Interviewer: How does a nanobody grip a site that mixes greasy helix surface, a strand's backbone and charged side chains?

The target is a Longibacter salinarum nucleotidyltransferase: MRIRDVPESDATRRLSTFTRLPANSERTESALESARSTLEDIYGDRLIRLILFGSHARGDAHADSDVDLLVVLEGSVDPYEEARRTSGVVVDAAVEQGVALSLTHLSASDWMDTTRSFVRNARRDGVEL

The starting nanobody is: QVQLVESGGGLVQTGDSLRLSCAASGRTSDILVMGWFRQAPGKERELVAAINIDDDIPYYADFAKGRFTISRDNAKNMLYLRMSSLKPEDTAVYYCAAFALPDLRSIGNLKPYWGQGTQVTVSS

Computed backbone of the complex, before any changes:
């Protein structure tokens, strides 16, 4: 199903979880929208989930908090290779929105491994984009 | 991992110039972008200037254009910010930042690294 086949209200609803961020949220929201679009272009159907986690997802972010994204991918993941493939996303967020974006890449199979505390915490606190 | 140490801050008067320096060490070959951010008390941390390591193309916040110059010395792993025509509203802690690829031997993020900051105070 292509993204344009999703009702506008559903797409808007997913983004609306960020419209009430602290006073700096417009830059953060813009950075997240741009990052999502670019990651969808890079990965296509391989992109399984995109999850905001950390302080912004918990609602306790400060103006100087990094924005933490989890990129869940189909198939095997080499974190170094995927970080290099997506480094442009982080560069663009810094340059264009002034946002310090952090990316973590995880396979779909590792995302299912709830023995890992990172996975449990992200499933508890994360906000899917 | 990357370590960043800023220097060059201080107290200056309106209209003065000041040059900030940032020494990078550690896995510096993995750095993709370096930049300067600033934070005044009670305000959000905001971009001042950034530079893409691959092509040395600088980018500036609107308030910095025409007054500030970002540069680097790759051989010394140094980043600089020359600030001229300083105003009281430029008073802030200035932070060096580096966005770097993860360590090959550990699970890591593509993430920002921050220095400790250097205070710039501009009096009237």
């Amino acid at each position: 199903m292509r993204i344009r086949d999703v009702p506008e209200s559903d797409a808007t609803r997913r983004l609306s979880t960020f419209t009430r961020l602290p006073a700096n949220s417009e830059r953060t929201e813009s950075a997240l929208e741009s990052a999502r679009s670019t990651l969808e272009d890079i990965y296509g159907d391989r992109l399984i989930r995109l999850i905001l986690f950390g302080s912004h997802a918990r609602g306790d972010a400060h103006a100087d908090s990094d924005v933490d994204l989890l990129v869940v991918l189909e198939g095997s993941v080499d974190p170094y290779e995927e970080a290099r493939r997506t480094s442009g996303v982080v560069v663009d967020a810094a340059v264009e929105q002034g946002v310090a974006l952090s990316l973590t890449h995880l396979s779909a199979s590792d995302w299912m491994d709830t023995t890992r505390s990172f996975v449990r915490n992200a499933r508890r606190d994360g906000v899917e984009l | 991992q990357v370590q960043l140490v800023e220097s060059g801050g201080g107290l200056v008067q309106t209209g003065d110039s000041l040059r900030l320096s940032c020494a990078a060490s550690g896995r510096t070959s993995d750095i993709l972008v370096m930049g300067w951010f600033r934070q005044a008390p009670g305000k959000e941390r905001e971009l001042v200037a950034a530079i893409n390591i691959d092509d040395d193309i600088p980018y500036y916040a609107d308030f910095a254009k025409g007054r500030f110059t970002i540069s680097r010395d790759n051989a010394k792993n140094m980043l600089y910010l020359r600030m001229s025509s300083l105003k009281p509203e430029d008073t802030a802690v200035y932070y060096c930042a580096a966005f770097a690829l993860p360590d090959l031997r550990s699970i890591g993020n593509l993430k920002p690294y921050w220095g400790q900051g250097t205070q710039v105070t501009v009096s009237s």

Designer: It needs to fit the nonpolar patches while giving buried polar groups a partner. Every structure and outcome here is a model's prediction, untested by experiment. Numbering runs sequentially along each chain, without antibody conventions.

Interviewer: What do Y59M and L101I do together?

Designer: The mutant ranks far worse. In the baseline, our best design so far, CDR2's Tyr59 rests on target Val95, and CDR3's Leu101 on target Tyr80 and Ala83. Both replacements are hydrophobic, yet no reliable pose emerges.

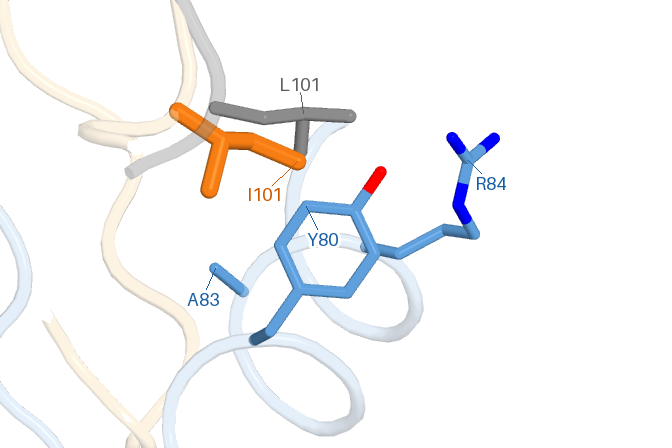
L101I overlaid on the baseline pose by target Tyr80 and Ala83, with the old side chain gray, the new orange and target residues blue. Each close-up shows one of several predicted models, with close polar atoms joined by dashes; the discussion ignores those that don't recur across predictions.

Interviewer: And V33Y with Y59I?

Designer: Predicted affinity falls sharply. CDR1's Val33 and CDR2's Tyr59 normally cover target Val91 and Val95. With one enlarged and the other shrunk, the placement becomes uncertain.

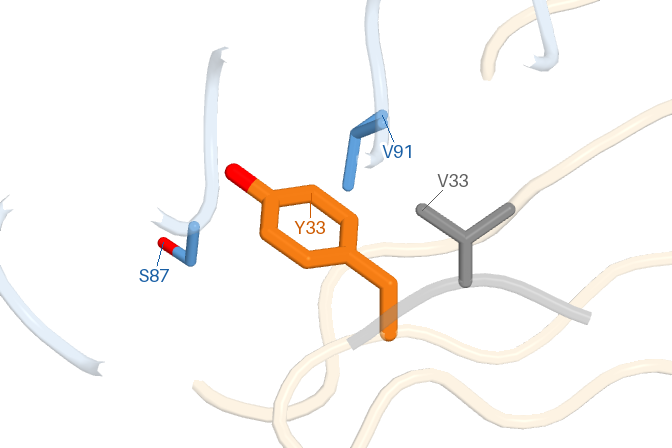
V33Y near target Ser87 and Val91.

Interviewer: What about V33Y alone?

Designer: It too ranks far worse, without a dependable pose, so this mutation suffices. A large, hydroxyl-tipped ring probably fits poorly against target Val91.

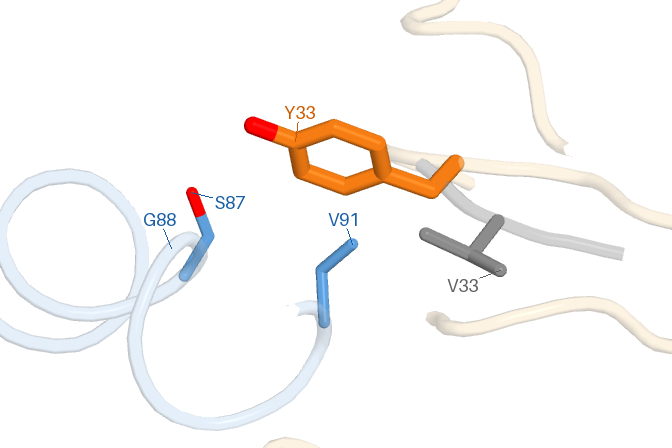
V33Y beside target Ser87, Gly88 and Val91.

Interviewer: Suppose we combine Y59L, L101S and N109D?

Designer: The modelled interaction gets much weaker. Besides changing two packing residues, this puts a charge on CDR3's Asn109, which hydrogen-bonds to target Thr104. Without a trustworthy pose, the causes stay unresolved.

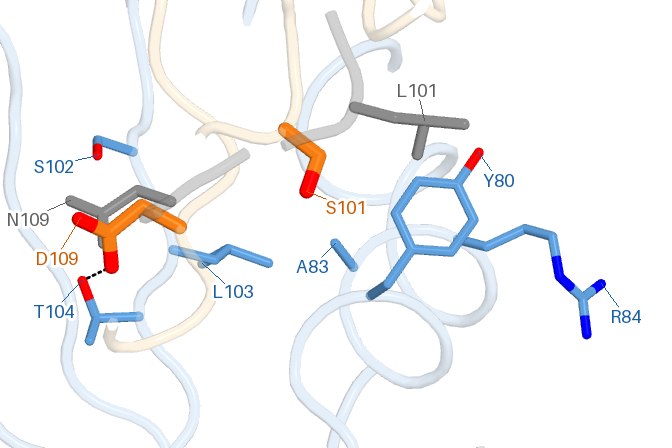
N109D and L101S with target Tyr80, Ala83 and Thr104.

Interviewer: How do F99E, L101P and L110D fare in CDR3?

Designer: They rank far worse, with no convincing pose. Binder Phe99 ordinarily touches target Val90 and Ala100. Binder Leu110 covers target Ser87 and Val90 and pairs its backbone with target Leu103. Burying acids there is probably costly, though proline may contribute.

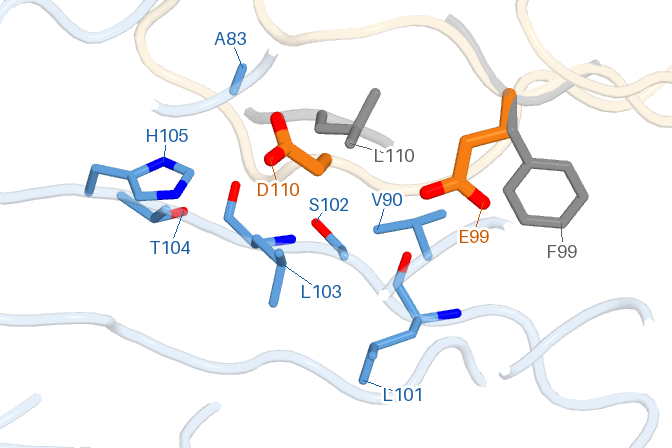
L110D and F99E overlaid on the baseline pose near target Val90 and Leu103.

Interviewer: And L101V by itself?

Designer: Predicted affinity rises, making this the baseline. Valine keeps the contact with target Tyr80 and gives up Ala83, while binder Leu32 gains packing on Tyr80. The shorter branched side chain may let neighbouring loops settle better.

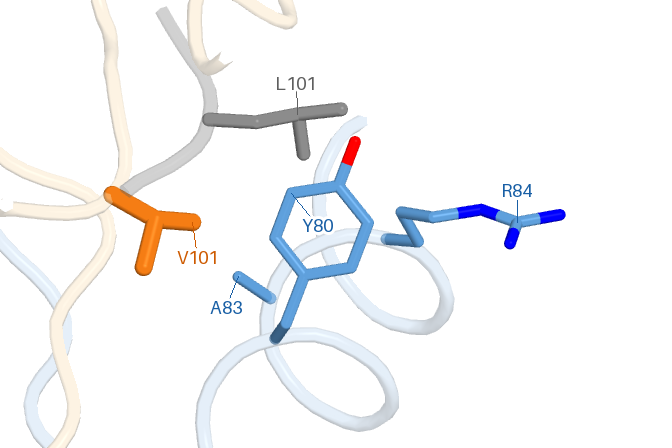
L101V beside target Tyr80, Ala83 and Arg84.

Interviewer: What happens with V101A, N109G and L110D?

Designer: The ranking is far worse, and the pose uncertain. Aspartate again replaces the leucine, which now lies against target Ala83, Ser87 and Val90. Stranded charge is a plausible cause, but the other mutations also strip away contacting side chains.

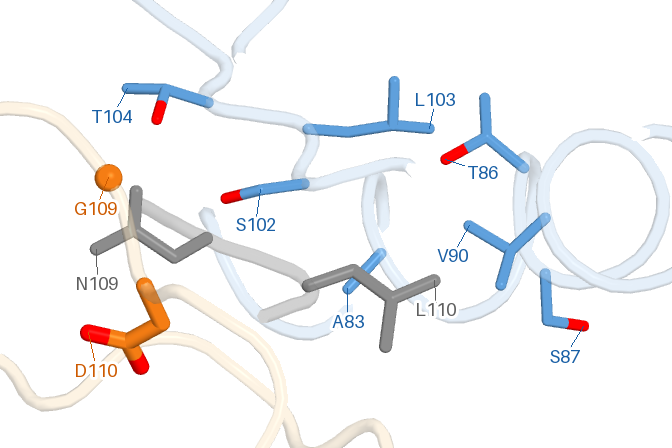
L110D and N109G overlaid on the baseline pose near target Ser87, Val90 and Thr104.

Interviewer: How about D30S in CDR1 with K111R in CDR3?

Designer: This mutant ranks better and becomes the baseline. Before and after, position 30 only grazes target Tyr80, and position 111 target Ser102. Binder Asn109 gains a hydrogen bond to Ser102, but the contacts don't reveal which mutation helps.

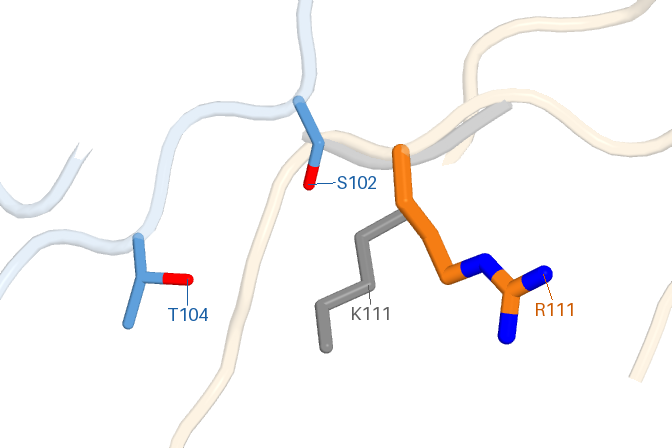
K111R near target Ser102 and Thr104.

Interviewer: What of V33F, D103P and N109G?

Designer: The modelled interaction weakens. Phe33 reaches target Val90 as well as Val91, while CDR3's position 103 has no lasting contact either way. Gly109 gives up the bond to target Ser102 and packing on Thr104. Binder Val101 gains target Pro79, but binder Gln39 loses its bond to target Asp64, and Leu110 leaves target Ala83.

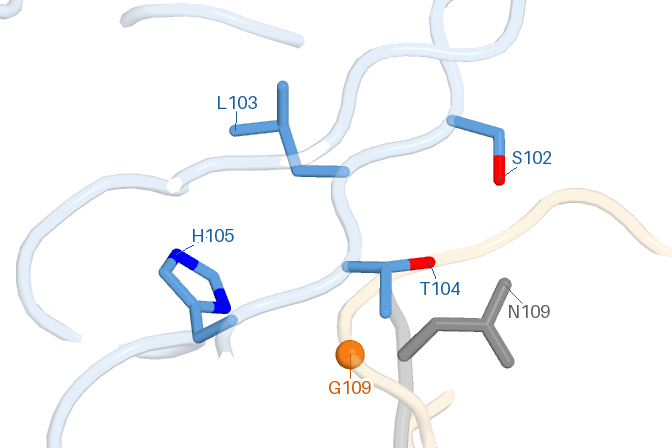
N109G along target Ser102, Leu103, Thr104 and His105.

Interviewer: And V33F alone?

Designer: It also ranks worse, despite adding target Val90 to its Val91 contact. Considering tyrosine too, I infer that this spot suits a compact side chain better than a ring.

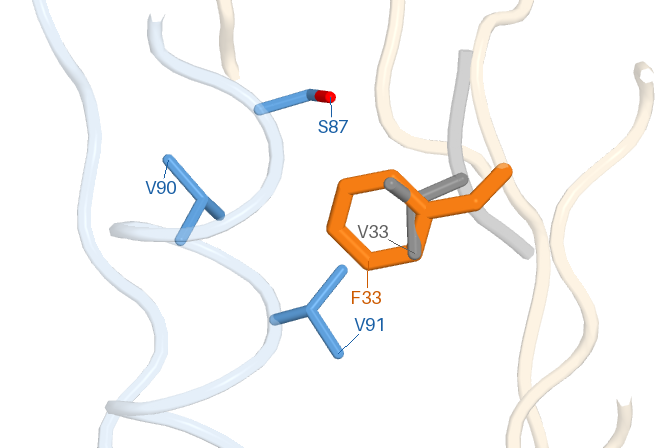
V33F against target Val90 and Val91.

Interviewer: What comes of N52D, G108S and N109G?

Designer: Predicted affinity rises, and all three enter the baseline. CDR3's position 108, previously just brushing the target, now packs against Pro79 and His105 and forms a backbone hydrogen bond with His105. Binder Val101 and Leu104 also gain Pro79, although Leu32 leaves target Tyr80. CDR2's position 52 remains marginal, near target Ser87. Gly109 sacrifices asparagine's contacts, but its flexibility may help the loop meet the strand. No single mutation can take the credit.

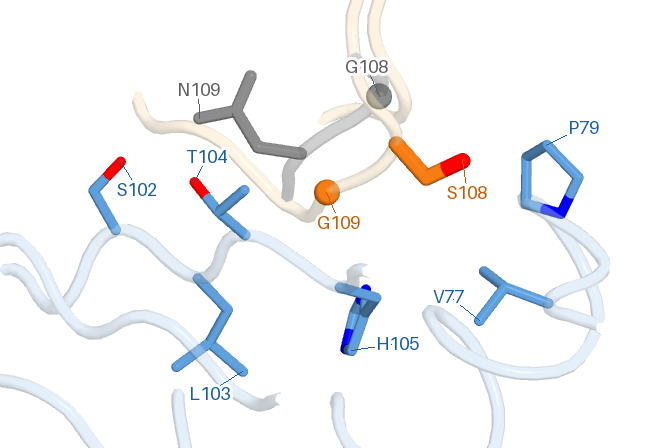
G108S and N109G near target Pro79, Thr104 and His105.

Interviewer: What about L32Y in CDR1 with L104T in CDR3?

Designer: Predicted affinity is about level, so the baseline stays. Tyr32 retains leucine's contacts with target Ala83 and Arg84, adding packing on Tyr80 and a hydrogen bond to its backbone. But binder Thr104 and Val101 lose target Pro79, and binder Ile107 loses target Phe118. These losses may cancel the gains, which include new hydrogen bonds to target Tyr80 and Arg116.

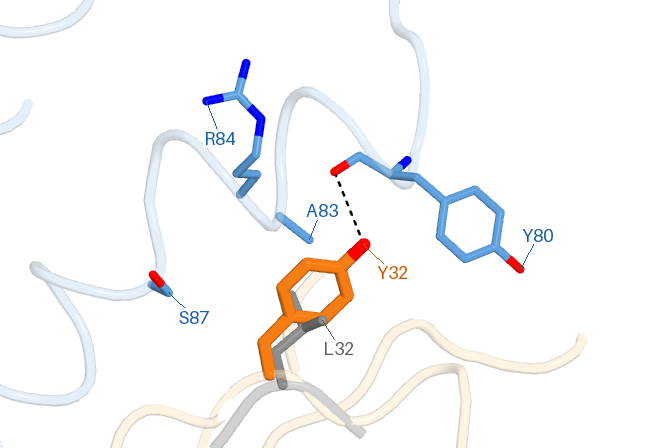
L32Y beside target Tyr80, Ala83 and Arg84.

Interviewer: And V101P?

Designer: The modelled interaction becomes much weaker. Valine nestles against target Pro79 and Tyr80, whereas proline merely skims Tyr80 and Ala83. Binder Leu104 also loses Pro79, and framework Phe37 loses target Ala94. Proline's constrained backbone may distort CDR3.

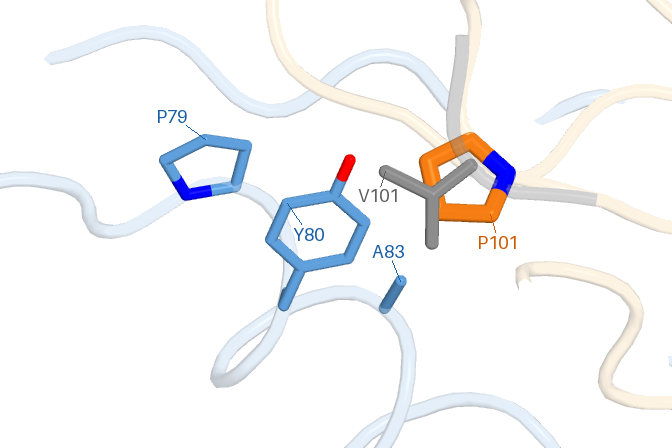
V101P near target Pro79, Tyr80 and Ala83.

Interviewer: What does Y59W do?

Designer: It ranks far worse. Tyrosine spans target Val91 and Val95 in this baseline, but tryptophan keeps only Val95, and binder Ser108 stops packing on target His105. The larger ring apparently fits less well.

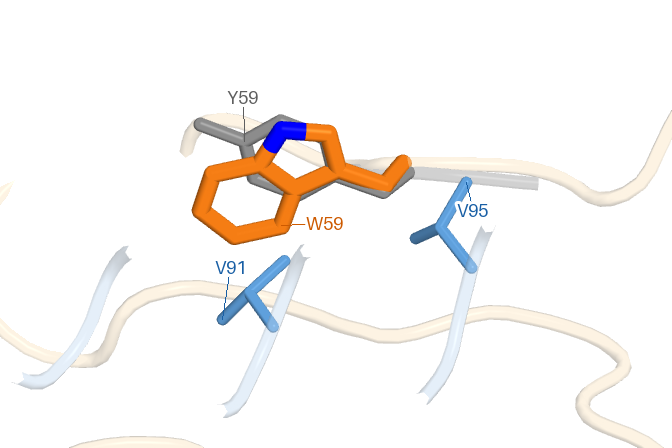
Y59W beside target Val91 and Val95.

Interviewer: And Y59L?

Designer: Predicted affinity falls steeply, with the same two contacts lost. Since both larger and smaller replacements do poorly, tyrosine's particular shape, or perhaps its hydroxyl, seems to matter.

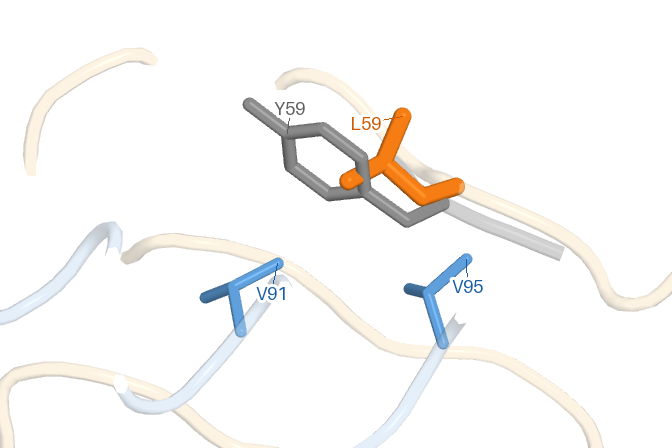
Y59L beside target Val91 and Val95.

Interviewer: Which design comes out best overall?

Designer: The one carrying D30S, N52D, L101V, G108S, N109G and K111R. It ranks far better than the start, with a confidently predicted interface.

Its sequence is: QVQLVESGGGLVQTGDSLRLSCAASGRTSSILVMGWFRQAPGKERELVAAIDIDDDIPYYADFAKGRFTISRDNAKNMLYLRMSSLKPEDTAVYYCAAFAVPDLRSISGLRPYWGQGTQVTVSS

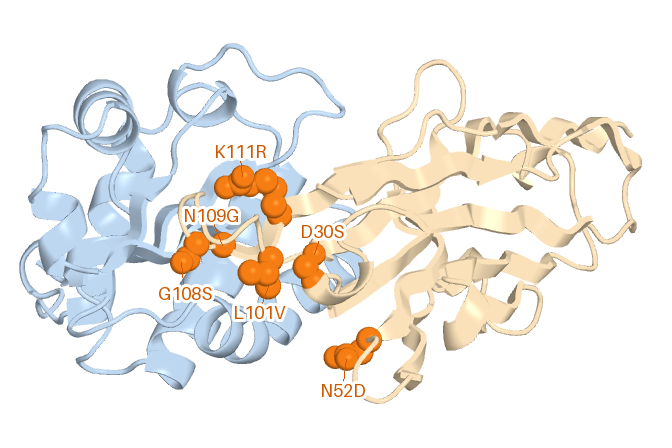
The final complex, with the target pale blue, the binder pale orange and side chains that differ from the start as orange spheres.

Interviewer: So what does this target want from a binder?

Designer: The predictions favor closely fitted hydrophobic side chains on its helices: compact Val33 against target Val91, Tyr59 across target Val91 and Val95, and Val101 against target Pro79 and Tyr80. Binder Phe99 and Leu110 cover target Val90, while Ser108 and Leu110 pair their backbones with target His105 and Leu103.

The modelled polar contacts, never varied directly, join binder Glu44 to target Arg27, binder Arg45 and Trp114 to target Asp66, and binder Asp54 to target Arg84.

On the binder, the predictions argue against aromatic rings at 33, proline at 101 and replacing Tyr59. Acids at 99 and 110 also look unfavorable, though they appear only in combined mutants.